The target is ectoine dioxygenase from Alphaproteobacteria.

Target sequence: MKLSEIQIDDFNSDGYLFLPKLFSDAEIDVLRAELPRIFSLHREEIERDEISEEIRGAFAMHQYSTTFAALLRHPRLLEPAHQILGSDVYCHQFKIITKQPFGKLDFPWHQDFASWHAHDGMPEPKAMNYAVFLDDVNEFNGPIAFIPGSHREGELASEAETLPGITPLYTMNAETIATLVEKNGIVSPKGPAGSAVFFHSCMAHTSAPNISPWPRNIVYLTCNRTDNFIRTPTRPYYYAGHDFEPIFPLPDNCLSTGDHVQRPAT

Starting nanobody, numbered sequentially along the chain: QVQLVETGGGLVQPGGSLKLSCAASGSLFIFYRMGWYRQAPGKQRELVATMHNKSPLISEDSVKGRFTISRDNAKNTVYLQMNSLKPEDTAVYYCNAKAVESLSEHYWGQGTQVTVSS

Backbone model:
């Protein structure tokens, strides 16, 4: 799938692009059906709260799920990445973030590039994220919030913060956020399962805890340009990818149900 | 739904200035990203500038330093100040509004002609 010129203009202006129902209900059902198996695995890539043992998510699912390996290479994600970034890409990070009903998981305001630059030596903010909704996302179950246009400010001041039981994060202070919101406003894309949001590596974003009885599973894919590969790959591969080979799209029907995922297009 | 009406186009000499206005009616103006596109004869429509609330962005490199976008939320109006005009700025200029969170729908004005010639 190729983005229109207007959609590319929207991404460049706003720093994000919301695509409702990018994936069908049937395609989402295939992905959701894998979640119980993935979360039951005894692997270090499966994240749990240290005290409650509540599932927080999973990293690098493409290494242990053929279904998620197909999503990583989906043309509806990769073709837009080539249009926006203008080059071949590799997988920098691939994860599911699970916000359990009434759970306490939150993510303070941050820009992802701050961490990738400081920890992994990513040279330039020539990466982007995809967030694919595996559940309906509403105002109560922990939607992602963005400050439109904040990606054009570049990397802003932040502090390294080690949060209990989660990846270290470079968090932005309230004064910086207040200034950005005063200029640009704040938005929070919401919609049915199968919707996606693409966003720039320097977007200021956050998500609050899930205060609802409904789960919120979102799959994040981070693509980085192959010529922008990380220079200091010291973190585990599932936080910062060590395979810099370009990834290429599968057929558009690679998430089909009822048959098999690899049958030839006719 | 929002309706957009452009004014301020016309014929101007090279080096001259024009100020385009776009009056918006209908829904809550402050929840829209406002912008200007232009389409020259035989060319595709291109984004010139956008504005969230107080944050302007000039998107077209050839007009940086010459064009300024602004908005007056009390009047539901967005402006494009065009200075140091060149013949290559000749185009139909379209006002654009996009609701930032919802359906990603774009609304367009009818356009106003800007002609830069001696």
């Amino acid at each position: 799938m190729k983005l229109s010129e207007i959609q590319i203009d929207d991404f460049n202006s706003d720093g994000y692009l919301f695509l409702p129902k990018l994936f069908s209900d049937a395609e989402i059902d295939v992905l959701r059906a894998e979640l119980p198996r993935i979360f039951s695995l005894h692997r270090e890539e499966i994240e749990r709260d240290e005290i409650s043992e509540e599932i927080r998510g999973a990293f690098a699912m493409h290494q242990y799920s053929t279904t998620f390996a197909a999503l990583l290479r989906h043309p509806r994600l990769l073709e837009p990445a080539h249009q926006i970034l203008g080059s071949d890409v590799y997988c920098h990070q691939f994860k599911i973030i699970t916000k359990q009903p009434f759970g306490k998981l939150d993510f303070p305001w941050h820009q992802d590039f701050a961490s990738w630059h400081a920890h992994d030596g990513m040279p330039e903010p020539k990466a982007m994220n995809y967030a694919v909704f595996l559940d309906d996302v509403n105002e109560f179950n922990g939607p992602i919030a963005f400050i439109p246009g904040s990606h054009r400010e570049g990397e802003l001041a932040s502090e390294a913060e080690t949060l209990p039981g989660i990846t270290p994060l470079y968090t932005m202070n309230a004064e910086t956020i207040a200034t950005l919101v005063e200029k640009n406003g704040i938005v929070s894309p919401k919609g049915p399962a199968g919707s996606a949001v693409f966003f720039h590596s320097c977007m200021a974003h956050t998500s609050a805890p899930n205060i609802s009885p409904w789960p919120r599973n979102i799959v994040y894919l981070t693509c980085n340009r192959t010529d922008n590969f990380i220079r200091t790959p010291t973190r585990p591969y599932y936080y910062a990818g060590h395979d810099f080979e370009p990834i290429f799209p599968l057929p558009d029907n690679c998430l089909s149900t009822g048959d098999h995922v690899q049958r030839p297009a006719t | 739904q929002v309706q957009l009406v452009e004014t301020g186009g016309g014929l101007v000499q090279p080096g001259g200035s024009l100020k385009l206005s776009c009056a918006a009616s209908g829904s809550l103006f402050i929840f829209y990203r406002m912008g200007w596109y232009r389409q020259a004869p035989g060319k595709q429509r291109e984004l010139v500038a956008t504005m969230h609330n107080k944050s302007p962005l000039i998107s077209e490199d050839s007009v940086k330093g010459r064009f300024t976008i602004s908005r007056d939320n009390a009047k539901n109006t967005v402006y494009l100040q065009m200075n140091s005009l060149k013949p290559e700025d000749t185009a139909v200029y379209y006002c654009n509004a996009k609701a930032v969170e919802s359906l990603s729908e774009h609304y367009w004005g009818q356009g106003t002609q800007v002609t830069v010639s001696s």

All structures and outcomes here come from computational prediction, and none has been measured in a lab.

## Variant 1: positions 28 and 101

With glycine in place of Leu28 and aspartate in place of Glu101, the nanobody is predicted to bind better. Position 28, in CDR1, makes no stable contact either way. In CDR3, the shorter Asp101 gives up glutamate's contacts with target Val187, Ser188 and Lys190, while binder Arg33 newly packs against target Ser13. These changes do not readily explain the gain. Both replacements are carried forward.

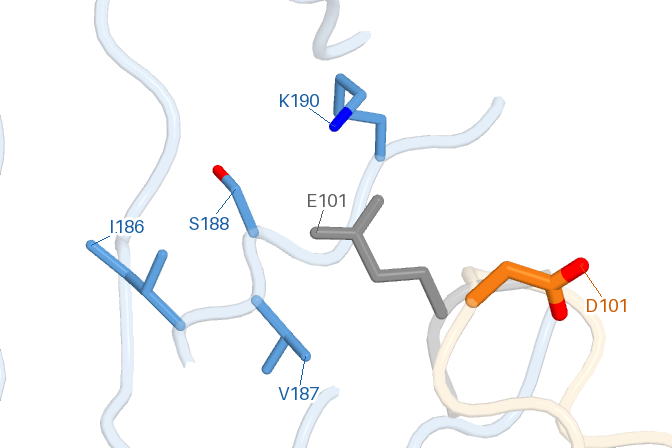
Aspartate in place of Glu101 near target Val187, Ser188 and Lys190, with the old side chain gray, the new one orange and target residues blue. In every panel, a dashed line is a polar contact in that particular model; the text counts only contacts that most of the models share.

## Variant 2: position 33

Isoleucine in place of Arg33 is predicted to impair binding severely. This CDR1 arginine forms salt bridges with target Asp10 and Asp14, which a hydrocarbon side chain cannot do. The model no longer places the binder reliably.

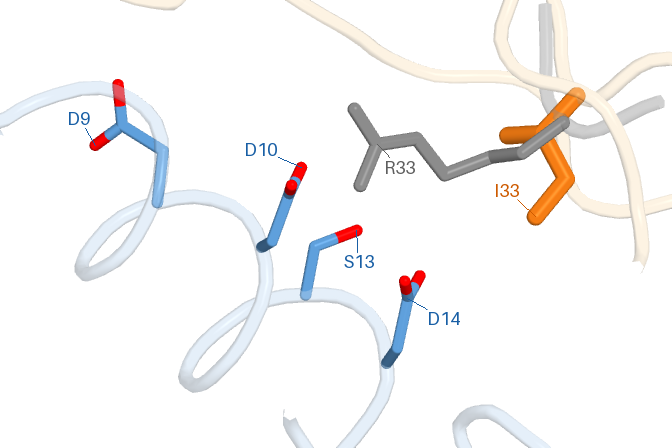
Isoleucine in place of Arg33, with target Asp10, Ser13 and Asp14.

## Variant 3: position 33

Serine in place of Arg33 also gives much lower predicted affinity. Serine makes no lasting contact, and binder His52 loses its hold on target Asp14. Polarity alone seems insufficient: the acidic patch probably calls for arginine's reach and charge.

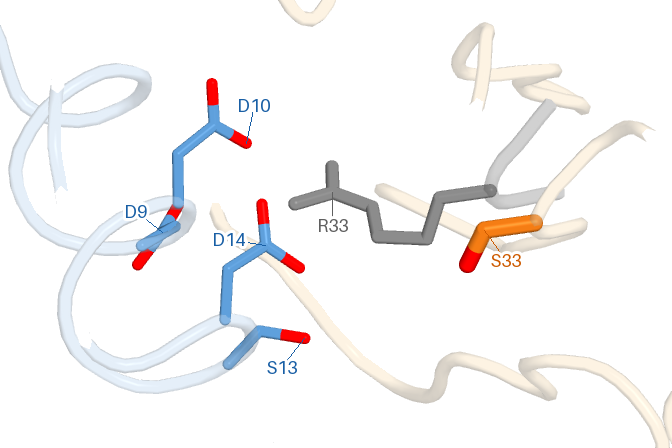
Serine in place of Arg33, with target Asp10, Ser13 and Asp14.

## Variant 4: position 59

Lysine in place of Ser59 leaves predicted affinity about the same. It gives this previously unengaged CDR2 position a salt bridge with target Asp9, but the cost of desolvating and ordering a lysine may cancel the benefit. Ser59 stays.

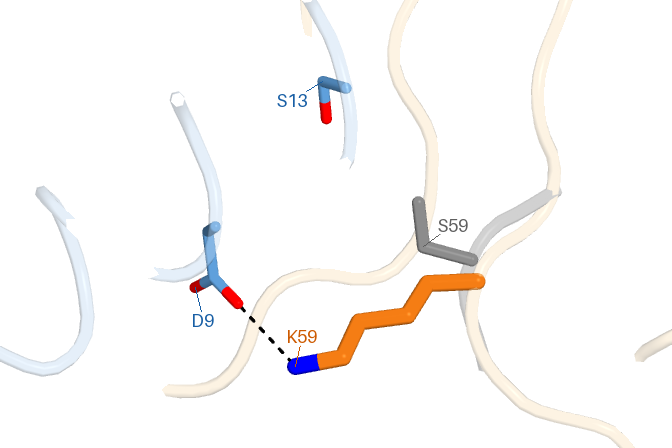
Lysine in place of Ser59, with target Asp9 and Ser13.

## Variant 5: position 52

With threonine in place of His52, the design is predicted to bind far worse. The CDR2 histidine hydrogen-bonds to target Asp14 and rests against Pro148. Threonine may be too short to do both, although the modelled complex is too uncertain to show this.

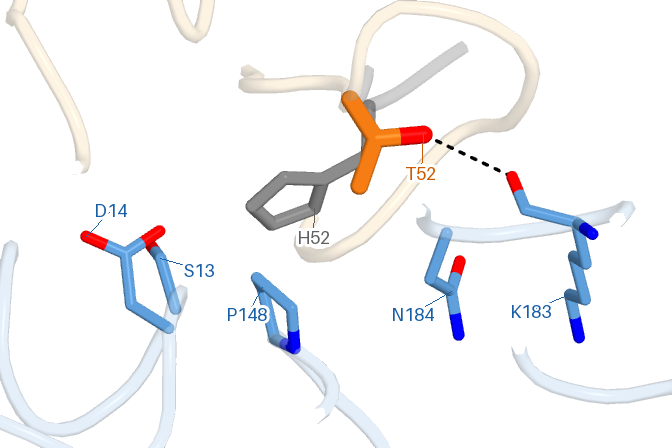
Threonine in place of His52, with target Asp14, Pro148 and Asn184.

## Variant 6: position 53

Isoleucine in place of Asn53 is predicted to improve binding. Asparagine only grazes target Glu182 and Lys183. Isoleucine packs against target Asn184, and both it and binder Ser55 gain backbone hydrogen bonds with Lys183. Its beta-branched side chain may steady CDR2 in a shape suited to that pairing. This becomes the best design so far.

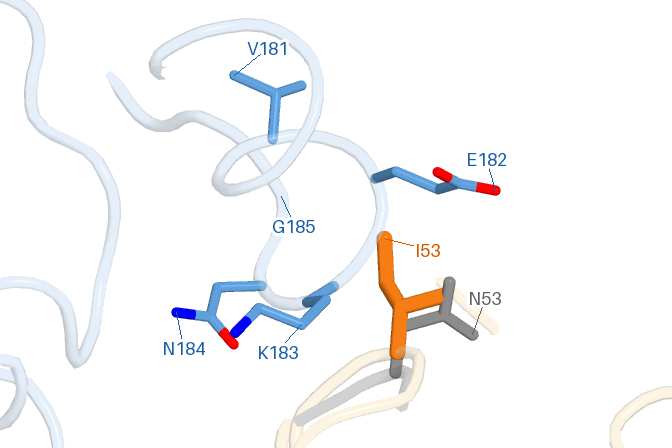
Isoleucine in place of Asn53, with target Glu182, Lys183 and Asn184.

## Variant 7: positions 57 and 98

A variant with lysine in place of Leu57 and methionine in place of Lys98 underperforms badly in silico. No dependable binding arrangement emerges. In CDR2, Leu57 lies against target Ser13 and Arg152, where lysine could be repelled. In CDR3, methionine cannot reproduce Lys98's salt bridge with target Asp14. Either replacement could be responsible.

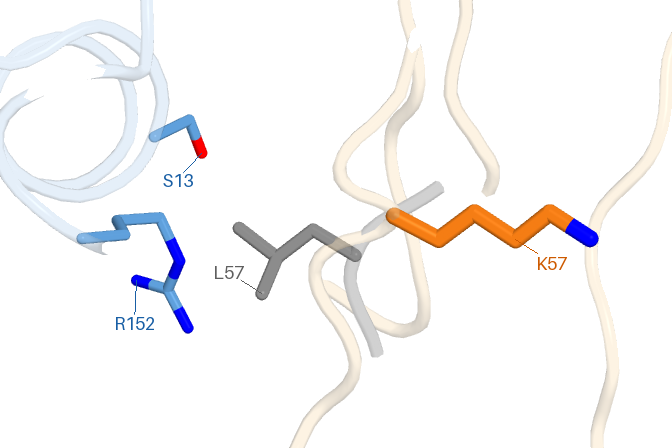
Lysine in place of Leu57 near target Ser13 and Arg152, with the variant laid onto the earlier design's pose.

## Variant 8: positions 53 and 101

Predicted affinity is lower with arginine in place of Ile53 and leucine in place of Asp101. Arg53 merely skims the target from Val181 to Gly185, without isoleucine's packing or backbone hydrogen bond. Position 101 has little contact either way, but neighboring Ser102 loses its hydrogen bond to the backbone of target Lys190. Both loops may contribute to the decline.

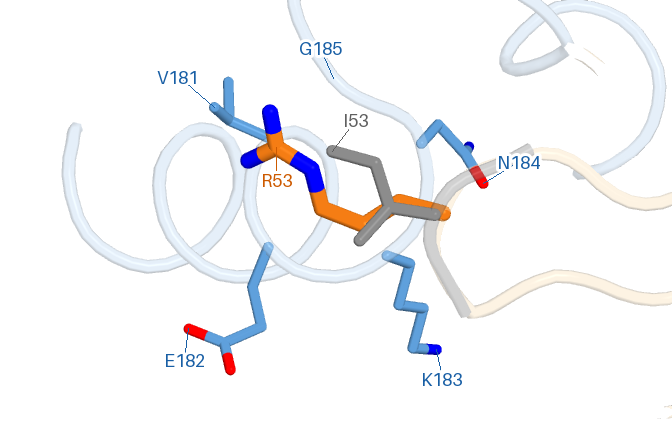
Arginine in place of Ile53, with target Val181 through Gly185.

## Variant 9: position 52

Tyrosine in place of His52 makes little difference to predicted binding. It keeps the hydrogen bond to target Asp14 and the packing against Pro148 and Asn184, and adds a hydrogen bond to the backbone of Ser13. Given the threonine result, a ring bearing a hydrogen-bond donor seems to suit this site. His52 is retained.

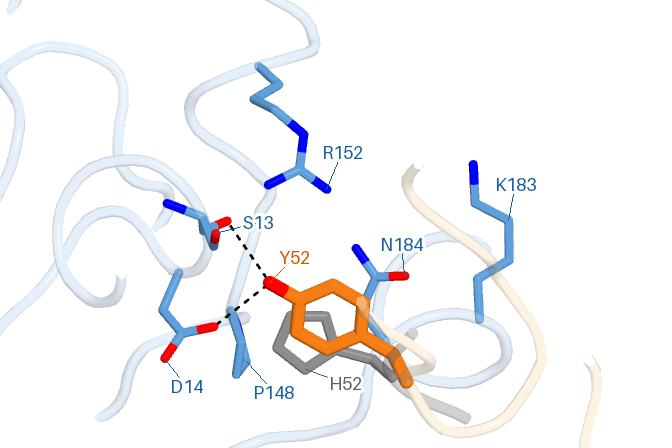
Tyrosine in place of His52, with target Ser13, Asp14, Pro148 and Asn184.

## Variant 10: positions 52 and 98

Tyrosine in place of His52, combined with arginine in place of Lys98, is predicted to bind much worse. Since tyrosine alone is neutral, the arginine is implicated, at least in this combination. Arg98 bridges to both target Asp10 and Asp14, but binder Arg33 loses its bridge to Asp10. The two arginines may compete for the same patch.

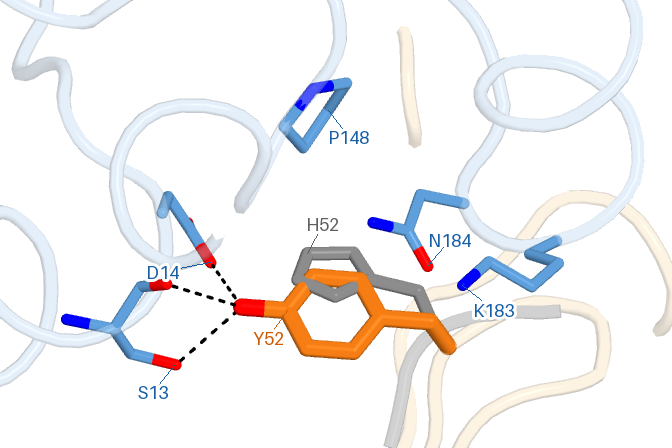
Tyrosine in place of His52, with target Ser13, Asp14 and Asn184.

## Variant 11: positions 57 and 100

With tyrosine in place of Leu57 and asparagine in place of Val100, the variant outperforms the best design so far in silico. The broader Tyr57 keeps leucine's contacts with target Ser13 and Arg152 and extends to Asn12. In CDR3, Asn100 packs against target Val187, which valine only brushes. Binder Thr50 also gains a hydrogen bond to target Ser13. A closer fit at either site could explain the gain, and both replacements are kept.

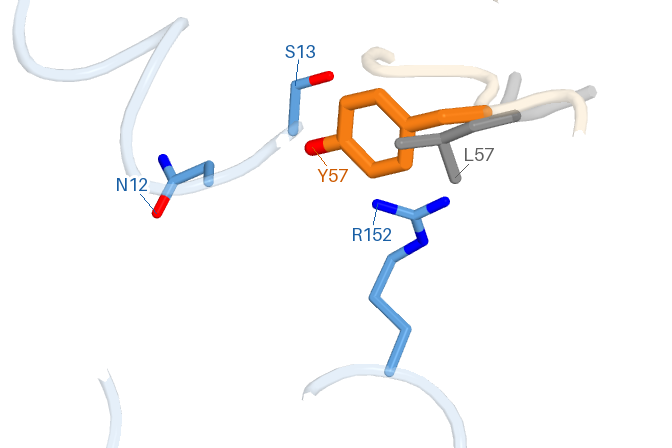
Tyrosine in place of Leu57, with target Asn12, Ser13 and Arg152.

## Variant 12: positions 52 and 53

Predicted affinity is far lower with tyrosine in place of His52 and asparagine in place of Ile53. Tyr52 preserves histidine's contacts. Asn53 hydrogen-bonds to the backbone of target Glu182, but positions 53 and 55 both lose their backbone pairing with target Lys183. The earlier single replacements make asparagine the likelier cause.

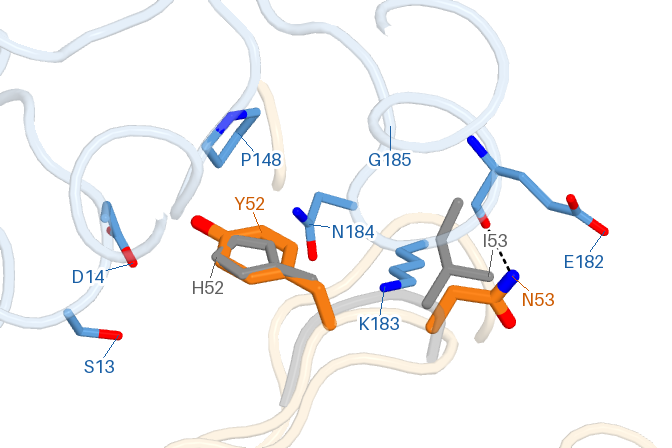
Tyrosine in place of His52 and asparagine in place of Ile53, with target Asp14, Glu182, Lys183 and Asn184.

## Variant 13: positions 53 and 57

Restoring asparagine in place of Ile53 and leucine in place of Tyr57 is predicted to impair binding greatly. Asn53 makes only slight contact with target Lys183 and does not pack against Asn184, while Leu57 falls short of target Asn12. CDR2 appears to loosen at both sites, and Asn100 does not make up for it.

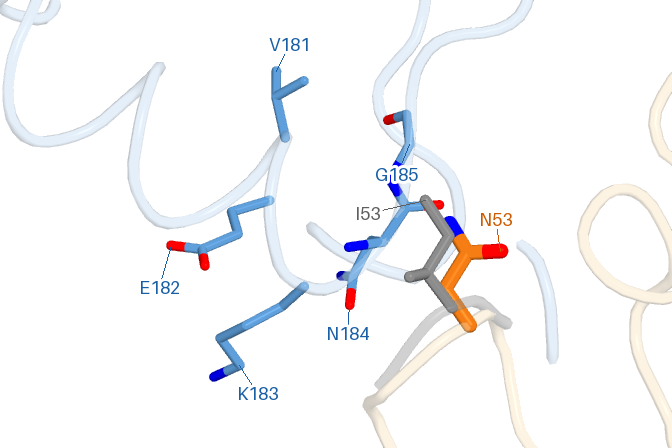
Asparagine in place of Ile53, with target Lys183 and Asn184.

## Variant 14: positions 54 and 57

Asparagine in place of Lys54, together with glutamate in place of Tyr57, underperforms by a wide margin in silico. Asn54, in CDR2, keeps the backbone pairing with target Lys183 but trades a salt bridge with Glu182 for a hydrogen bond to its backbone. Glu57 gains a salt bridge with target Arg152 but leaves Asn12 and Ser13. The new charge pair apparently cannot offset the combined losses.

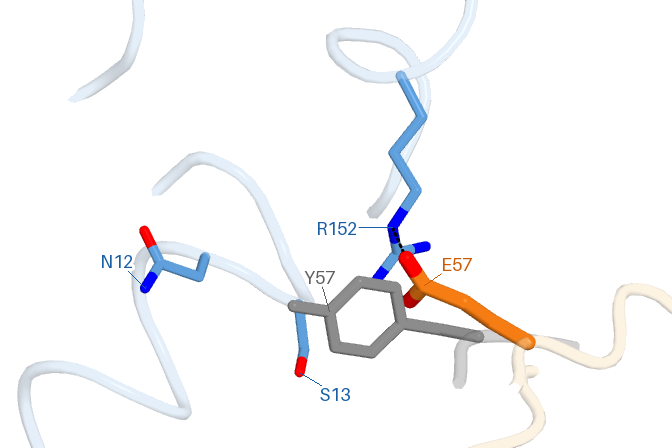
Glutamate in place of Tyr57, with target Asn12, Ser13 and Arg152.

## Variant 15: positions 33 and 98

With isoleucine in place of Arg33 and asparagine in place of Lys98, the nanobody is predicted to bind far worse. Both positive charges paired with the target's Asp10 and Asp14 patch are gone, and the binder's placement becomes uncertain. Isoleucine alone has a similar effect earlier, so this says little about Asn98.

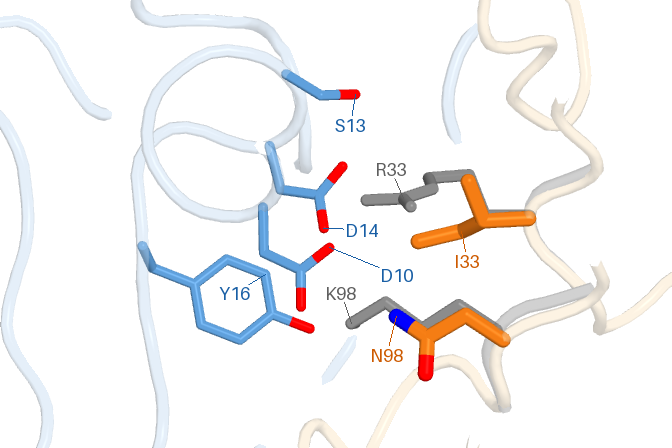
Isoleucine in place of Arg33 and asparagine in place of Lys98 near target Asp10 and Asp14, with the variant laid onto the earlier design's pose.

## What the predictions favor

Variant 11 is the best overall, carrying Gly28, Ile53, Tyr57, Asn100 and Asp101. It is predicted to bind far better than the starting nanobody, with a confidently modelled interface.

Final sequence: QVQLVETGGGLVQPGGSLKLSCAASGSGFIFYRMGWYRQAPGKQRELVATMHIKSPYISEDSVKGRFTISRDNAKNTVYLQMNSLKPEDTAVYYCNAKANDSLSEHYWGQGTQVTVSS

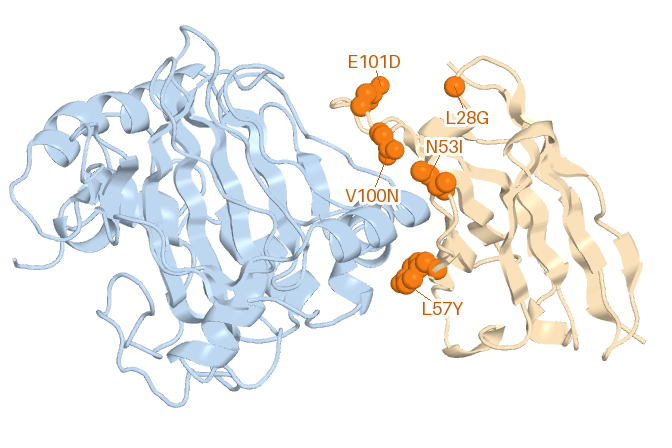
The final complex, with the target pale blue, the binder pale orange and side chains that differ from the start as orange spheres.

At target Asp10 and Asp14, the predictions favor a long, positively charged arginine at binder position 33, supported by Lys98. Position 52 suits histidine or tyrosine, rings that can hydrogen-bond to target Asp14 while resting on Pro148.

Along target Glu182 to Asn184, they favor Ile53 and backbone pairing between binder positions 53 to 55 and target Lys183, with binder Lys54 supplying a salt bridge. A broad aromatic side chain at 57 covers target Asn12, Ser13 and Arg152, and binder Asn100 sits against target Val187, though these two replacements are only introduced together.

The predictions argue against uncharged residues at 33, threonine at 52 and asparagine at 53. Variants that replace Lys98, or put a charge at 53 or 57, also fare worse, always alongside a second replacement. A new salt bridge is not enough to raise predicted affinity here, so avoid trading existing packing or backbone hydrogen bonds for one.